Side-chain swaps in a nanobody against a Paenibacillus DUF3888 protein

The target, a DUF3888 domain-containing protein from Paenibacillus: MHCTATLSPKISDAITGYYGEPRLYGLYDAEILNIDRLFEGSFYFRVKVLVKTFVGAHNPPYGNEIITLSVSALGVSVDHFEHRKG

The starting nanobody: QVQLVESGGGLVQAGGSLRLSCAASGNISSNKIMGWYRQTPGSQRELVATIARLSKYGAGNTNYVDSVKGRFTISGDNAKNTVYLQMSSLKPEDTAVYYCNLVQLIVGSLELEEYWGQGTQVTVSS

Predicted starting complex, target first:
Amino acid sequence: MHCTATLSPKISDAITGYYGEPRLYGLYDAEILNIDRLFEGSFYFRVKVLVKTFVGAHNPPYGNEIITLSVSALGVSVDHFEHRKG
Amino acid sequence: QVQLVESGGGLVQAGGSLRLSCAASGNISSNKIMGWYRQTPGSQRELVATIARLSKYGAGNTNYVDSVKGRFTISGDNAKNTVYLQMSSLKPEDTAVYYCNLVQLIVGSLELEEYWGQGTQVTVSS
């Protein structure tokens, strides 16, 4: 048995919220910076991910978006968003 | 999909040693954390040790519960997608079913996945 959660809808929403418009980001460039289990024996995590944003065909301006998410089988929520100029 | 297969459990006298192995097969991401948990009847699974492959945080890739520090060592063989738990100075209190765990981010889909092994019994007699 395994559990899974899809992070991309919440990541996309957070990016749009920061920029006021959608931005593209590299699905292959995503990195896990940290993962903490919040309750032992459960699919319940705090995950910090880095995604790299751009416009058009990988054009500037670039962004490094550090997104902290709470992830469970019941849902994904964004706890914190940090933008750094790329 | 991913399968995790544990091996190396068994019966050992207090003060003895065992080495557990966990081989992961299937679609394995480089963005992963693997580890060992243990469980006794009537209790929740508890963390024993984890090892992460987060390159930006290479130092401090391992984590242990306090009760096993200095006695257990987690290590990995990335070419084989395998992690090991070297258990030394075993105590009766270490008796439990030991489970391998994998949590990974699939980069193309941005899916966080968790897998568990079937478990291997470790019994430490006094």
């Amino acid at each position: 048995m395994h559990c899974t959660a899809t992070l991309s809808p919440k990541i996309s929403d957070a990016i749009t919220g920061y920029y006021g418009e959608p931005r593209l980001y590299g699905l292959y460039d995503a990195e896990i910076l940290n993962i903490d289990r919040l309750f032992e024996g459960s699919f319940y995590f705090r995950v910090k991910v880095l995604v790299k944003t751009f416009v058009g065909a990988h054009n500037p301006p670039y962004g490094n978006e550090i997104i902290t998410l709470s992830v469970s089988a019941l849902g994904v929520s964004v706890d914190h968003f940090e933008h750094r100029k790329g | 999909q991913v399968q995790l297969v544990e091996s190396g459990g068994g019966l050992v006298q207090a003060g003895g040693s065992l080495r557990l192995s966990c081989a992961a097969s299937g679609n394995i991401s480089s963005n992963k954390i693997m580890g060992w948990y243990r469980q006794t009847p009537g209790s929740q699974r508890e963390l024993v040790a984890t090892i992460a492959r987060l390159s930006k945080y290479g130092a401090g890739n391992t984590n242990y519960v306090d009760s096993v520090k200095g006695r257990f060592t987690i290590s990995g063989d990335n070419a084989k997608n395998t992690v090991y738990l070297q258990m030394s100075s075993l105590k009766p209190e270490d008796t439990a079913v030991y489970y391998c765990n994998l949590v990974q981010l699939i980069v193309g889909s941005l899916e966080l996945e968790e897998y568990w092994g079937q478990g291997t019994q470790v019994t430490v007699s006094s």

The binder's CDR3 pairs its backbone with target Cys3, Ala5 and Leu7, and lays side chains against a hydrophobic surface that includes target Leu7, Ile35 and Phe45. CDR1 and CDR2 meet the target strand around Ile32, while framework and CDR3 residues surround target Arg37. Numbering is sequential along each chain, following no antibody scheme. All structures and outcomes here are computed predictions, untested by experiment.

1. Leu112→Tyr, in CDR3, is predicted to impair binding severely. Leucine nestles among target Leu7, Phe45, Val47 and Val71, whereas the mutant cannot be placed reliably on the target. Tyrosine is probably too bulky and polar for this pocket. The starting design remains the running best.

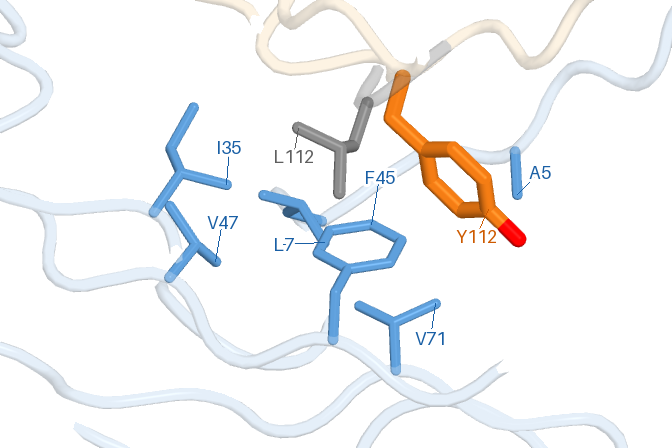
Leu112→Tyr near target Leu7, Phase45, Val47 and Val71, with the old side chain gray, the new one orange and target residues blue. The close-ups each come from a single predicted structure, whose polar contacts are dashed; a bond that most other predictions lack is treated as absent in the text.

2. If Asn31→Gln is made in CDR1, binding is expected to improve. Both amides rest against target Glu31 and Ile32 and hydrogen-bond to the Ile32 backbone, and binder Trp116 loses contact with target Arg37, so the contacts do not explain the gain. This mutant becomes the running best.

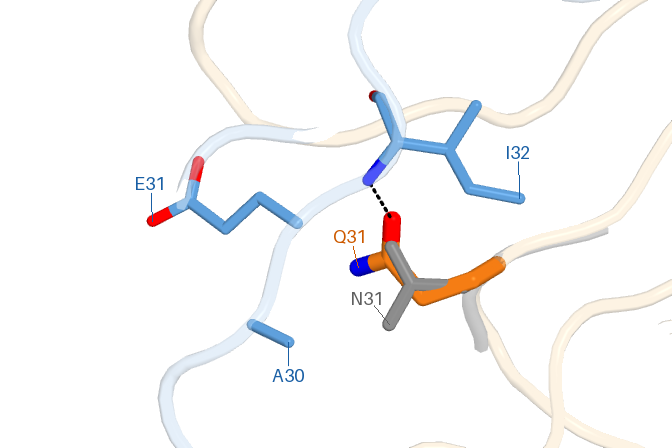
Asn31→Gln beside target Ala30, Glu31 and Ile32.

3. After Glu114→Ile and Tyr115→Asn in CDR3, the binder is predicted to bind far more loosely. Isoleucine keeps the backbone pairing with target Cys3 but forfeits the salt bridge to target Arg37. Asparagine only grazes target His2, where tyrosine packed. The lost charge is a plausible cause, though the swaps are not separated. Neither is kept.

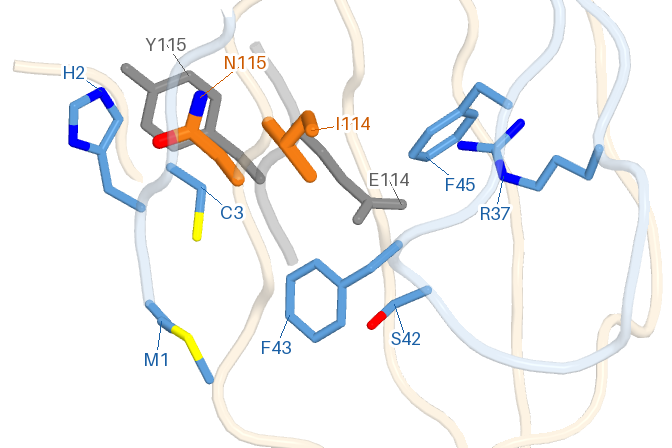
Glu114→Ile and Tyr115→Asn with target His2, Cys3, Arg37 and Phe45.

4. With Leu112→Asn, the binder is expected to bind far less avidly, and no dependable complex emerges. Asparagine is close to leucine in size, which suggests that the pocket by target Leu7 and Val71 needs hydrophobic character as well as fit. Leucine stays.

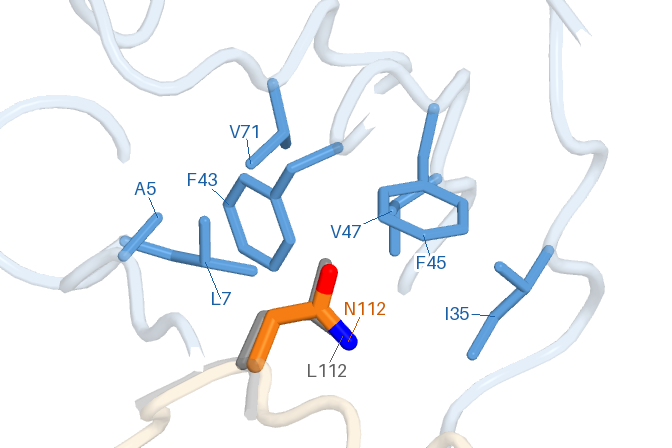
Leu112→Asn among target Leu7, Phe45, Val47 and Val71.

5. The Gln31→Ile, Gly108→Leu form grips the target about as tightly in the prediction. Isoleucine retains contact with target Ile32 but loses the hydrogen bond, and CDR3 position 108 still only brushes target Leu27. New packing of binder Leu54 against target Asn34 and Ile35 may offset the loss. The running best stands.

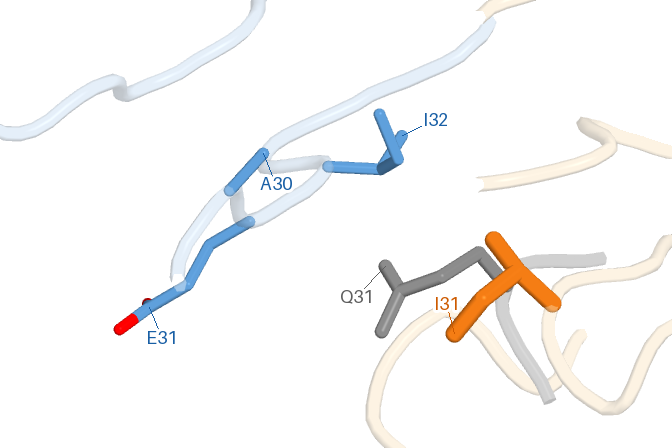
Gln31→Ile beside target Ala30, Glu31 and Ile32.

6. For Val103→Ile in CDR3, the computed effect on binding is essentially null. Valine touches target Ile35 and Phe45, while isoleucine keeps only Phe45. The extra methyl group seems to be tolerated without benefit, and valine stays.

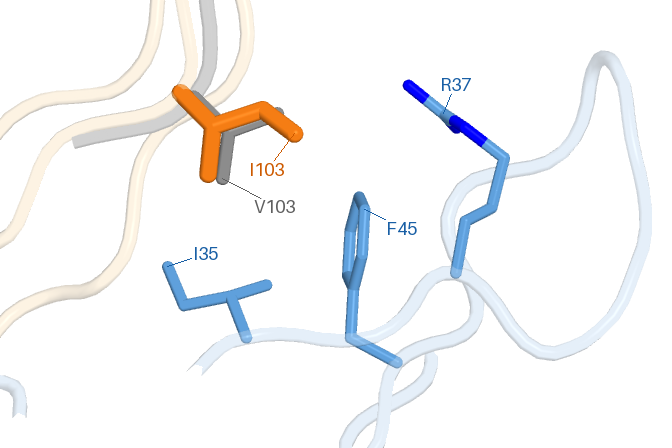
Val103→Ile with target Ile35, Arg37 and Phe45.

7. Leu110→Gln with Glu111→Val, both in CDR3, is predicted to improve binding. Glutamine keeps the backbone pairing with target Leu7, trades packing on target Tyr25 and Leu27 for Ile11, and hydrogen-bonds to the Leu27 backbone. Valine, a good strand former, contacts target Thr4 as well as Thr6. Either swap could be responsible, and both enter the running best.

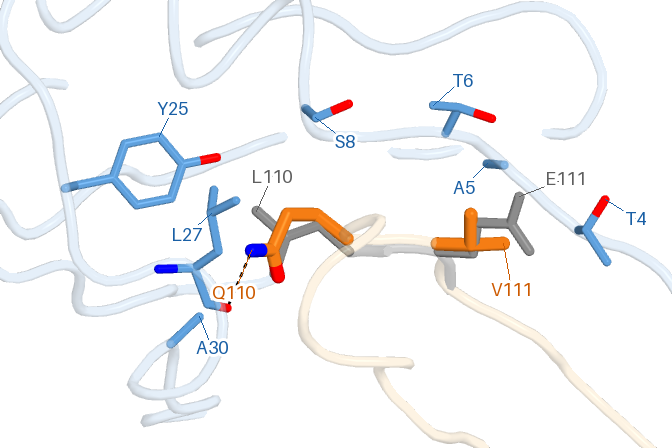
Leu110→Gln and Glu111→Val with target Thr4, Thr6, Ser8, Tyr25 and Leu27.

8. If Ala52→Leu is made in CDR2, predicted binding improves. Alanine has no lasting contact, whereas leucine just reaches target Ile32, Leu33 and Asn34. It may fill space beside this strand, although such light contact is a thin explanation. The swap is carried forward.

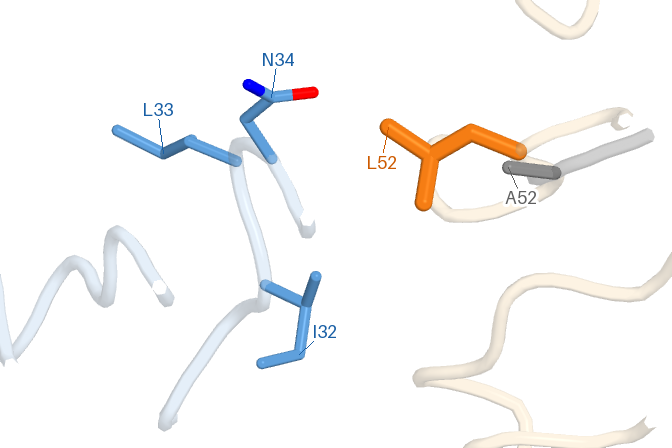
Ala52→Leu beside target Ile32, Leu33 and Asn34.

9. After Gly108→Phe and Tyr115→Ser, the binder is expected to bind more loosely. Phenylalanine gains packing on target Tyr28 but loses the backbone hydrogen bond that glycine now makes with target Leu27. Serine gives up tyrosine's packing and hydrogen bond with target His2. Either loss could matter, and both swaps are dropped.

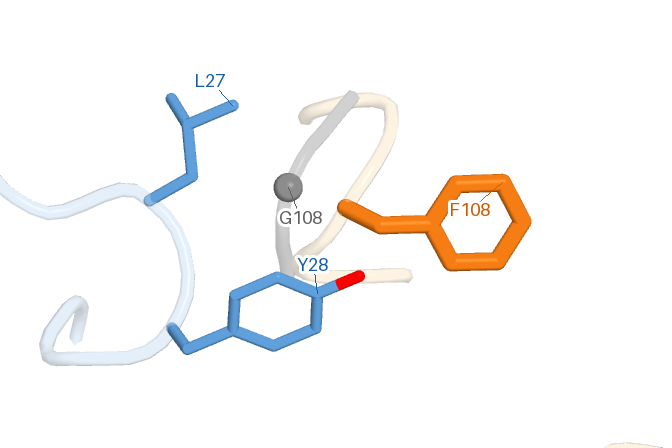
Gly108→Phe near target Leu27 and Tyr28.

10. With Glu114→Tyr, the modelled binder holds the target far less avidly. Tyrosine preserves the backbone pairing and lies against target Cys3, Phe43 and Phe45, but forms no salt bridge to target Arg37. This single swap suggests that added packing cannot replace the charge pair. Glutamate stays.

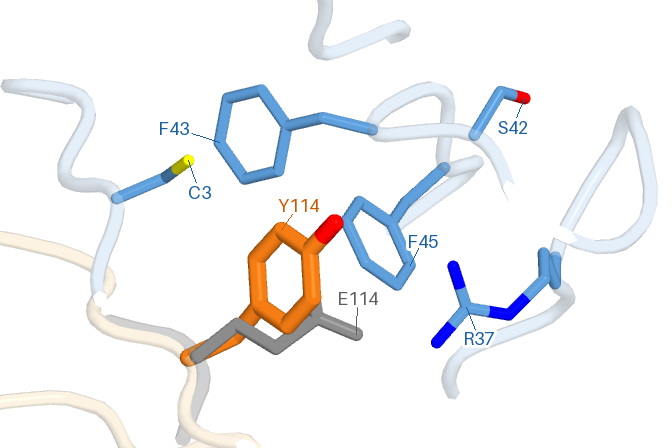
Glu114→Tyr with target Cys3, Arg37, Phe43 and Phe45.

11. The Val103→Leu form is predicted to grip about as tightly as the running best. Leucine covers the same target residues, Ile35 and Phe45. Elsewhere, binder Asn101 loses its hydrogen bond to target Arg37, while binder Ser109 gains one to target Ser8. Position 103 appears to accept several aliphatic shapes, and valine is retained.

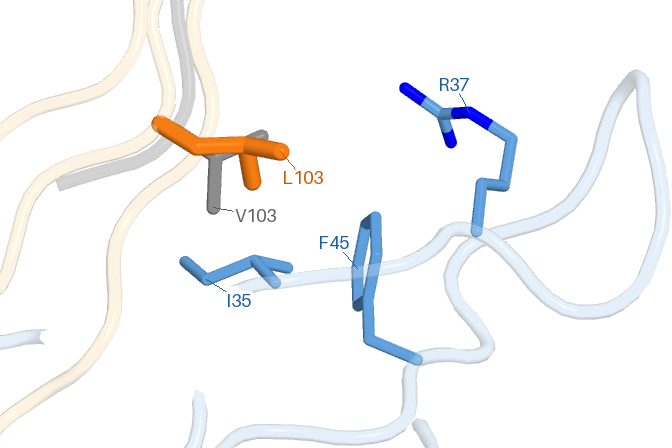
Val103→Leu with target Ile35, Arg37 and Phe45.

12. For Ser109→Ile in CDR3, the predicted effect is negligible. Serine skims target Thr6 and Ser8, and isoleucine skims only Ser8, so a larger hydrophobic group probably finds little to bury against. The swap is not kept.

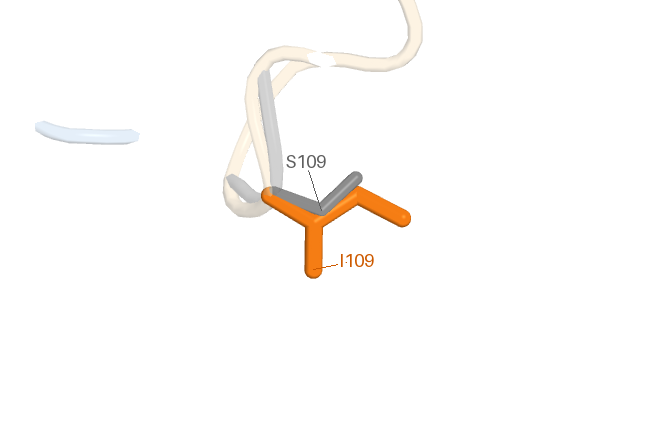
Ser109→Ile, with no target residue near enough to draw.

13. Gly108→Asp with Leu112→Val is computed to impair binding greatly. Aspartate loses the backbone hydrogen bond to target Leu27. Valine keeps its contacts with target Ala5 and Leu7 but falls short of Val71. An underfilled pocket, a disturbed loop or both may be to blame, and the running best is unchanged.

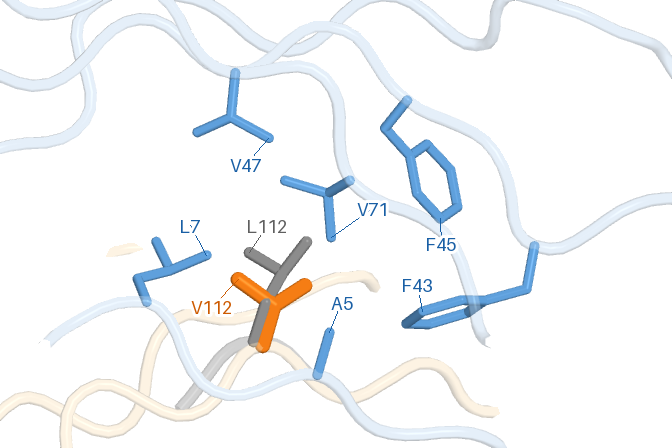
Leu112→Val among target Ala5, Leu7, Phe45 and Val71.

14. If Leu52→Ala and Gln110→Leu are made, binding is expected to be compromised. These reversions remove the light contact with the target's Ile32 strand and the hydrogen bond to its Leu27 backbone. Since Leu52 helps on its own in mutant 8, the decline does not establish a separate benefit from Gln110. Both reversions are discarded.

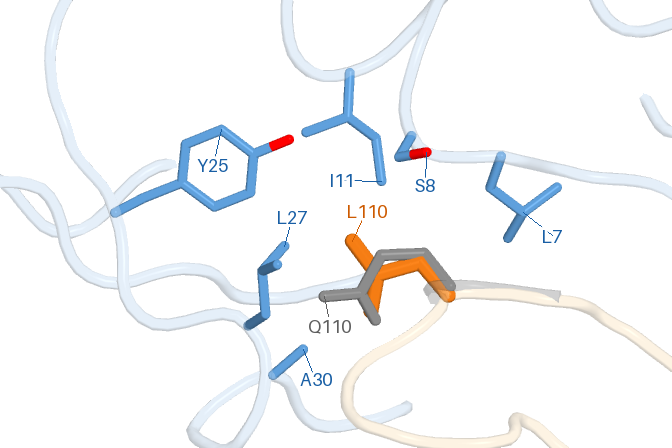
Gln110→Leu with target Ser8, Ile11, Tyr25 and Leu27.

15. After Leu54→Tyr in CDR2, the binder is predicted to bind much as before. Leucine has no persistent contact in the running best, and tyrosine only brushes target Glu31 and Ile32, as befits a position at the rim. Leucine stays.

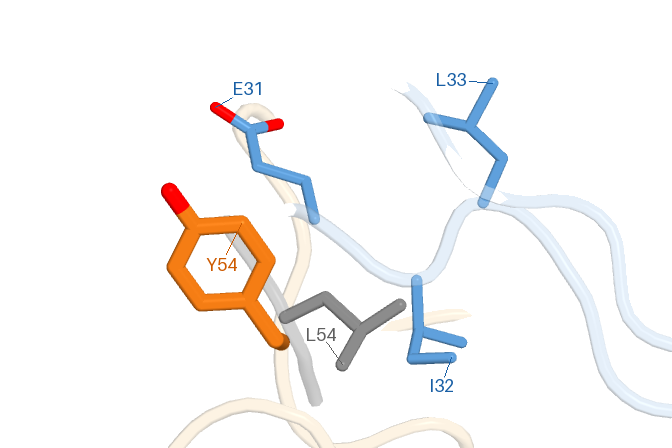
Leu54→Tyr near target Glu31, Ile32 and Leu33.

16. With Glu113→Ile and Glu114→Pro in CDR3, predicted binding is far weaker, and the binder finds no reliable placement. In the running best, Glu113 touches target Thr4, and Glu114 pairs with target Cys3 and Arg37. Proline lacks both the charge and a backbone NH, which could explain the result, though isoleucine may contribute. Neither swap is kept.

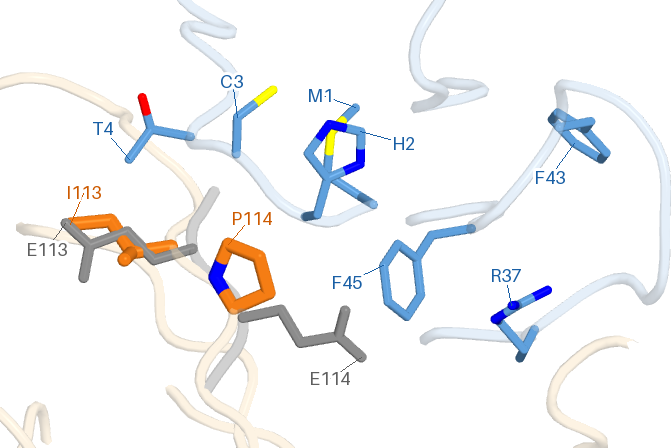
Glu113→Ile and Glu114→Pro with target Cys3, Thr4, Arg37 and Phe43.

The best design overall is mutant 8, carrying Asn31→Gln, Ala52→Leu, Leu110→Gln and Glu111→Val. It is predicted to bind far better than the start, with a confidently modelled interface.

Its sequence: QVQLVESGGGLVQAGGSLRLSCAASGNISSQKIMGWYRQTPGSQRELVATILRLSKYGAGNTNYVDSVKGRFTISGDNAKNTVYLQMSSLKPEDTAVYYCNLVQLIVGSQVLEEYWGQGTQVTVSS

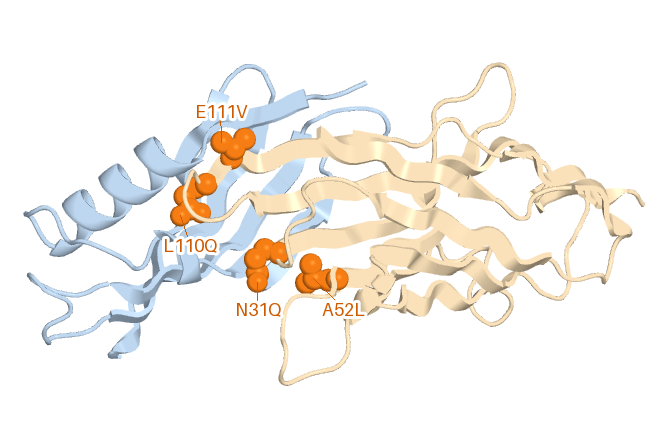
The final complex, with the target pale blue, the binder pale orange and side chains that differ from the start as orange spheres.

The predictions favor a CDR3 whose backbone pairs with target Cys3, Ala5 and Leu7, anchored by leucine at binder position 112 in the hydrophobic pocket and glutamate at 114 opposite target Arg37. On the binder they also favor glutamine at 31, leucine at 52, and Gln110 together with Val111. Position 103 accepts valine, isoleucine or leucine against target Phe45, and added bulk at 54 or 109 brings no predicted gain. Gly108 and Tyr115 are reasonable to retain, although neither is tested alone. The changes to avoid are a bulky or polar residue at 112, probably a shorter one too, and loss of the negative charge at 114.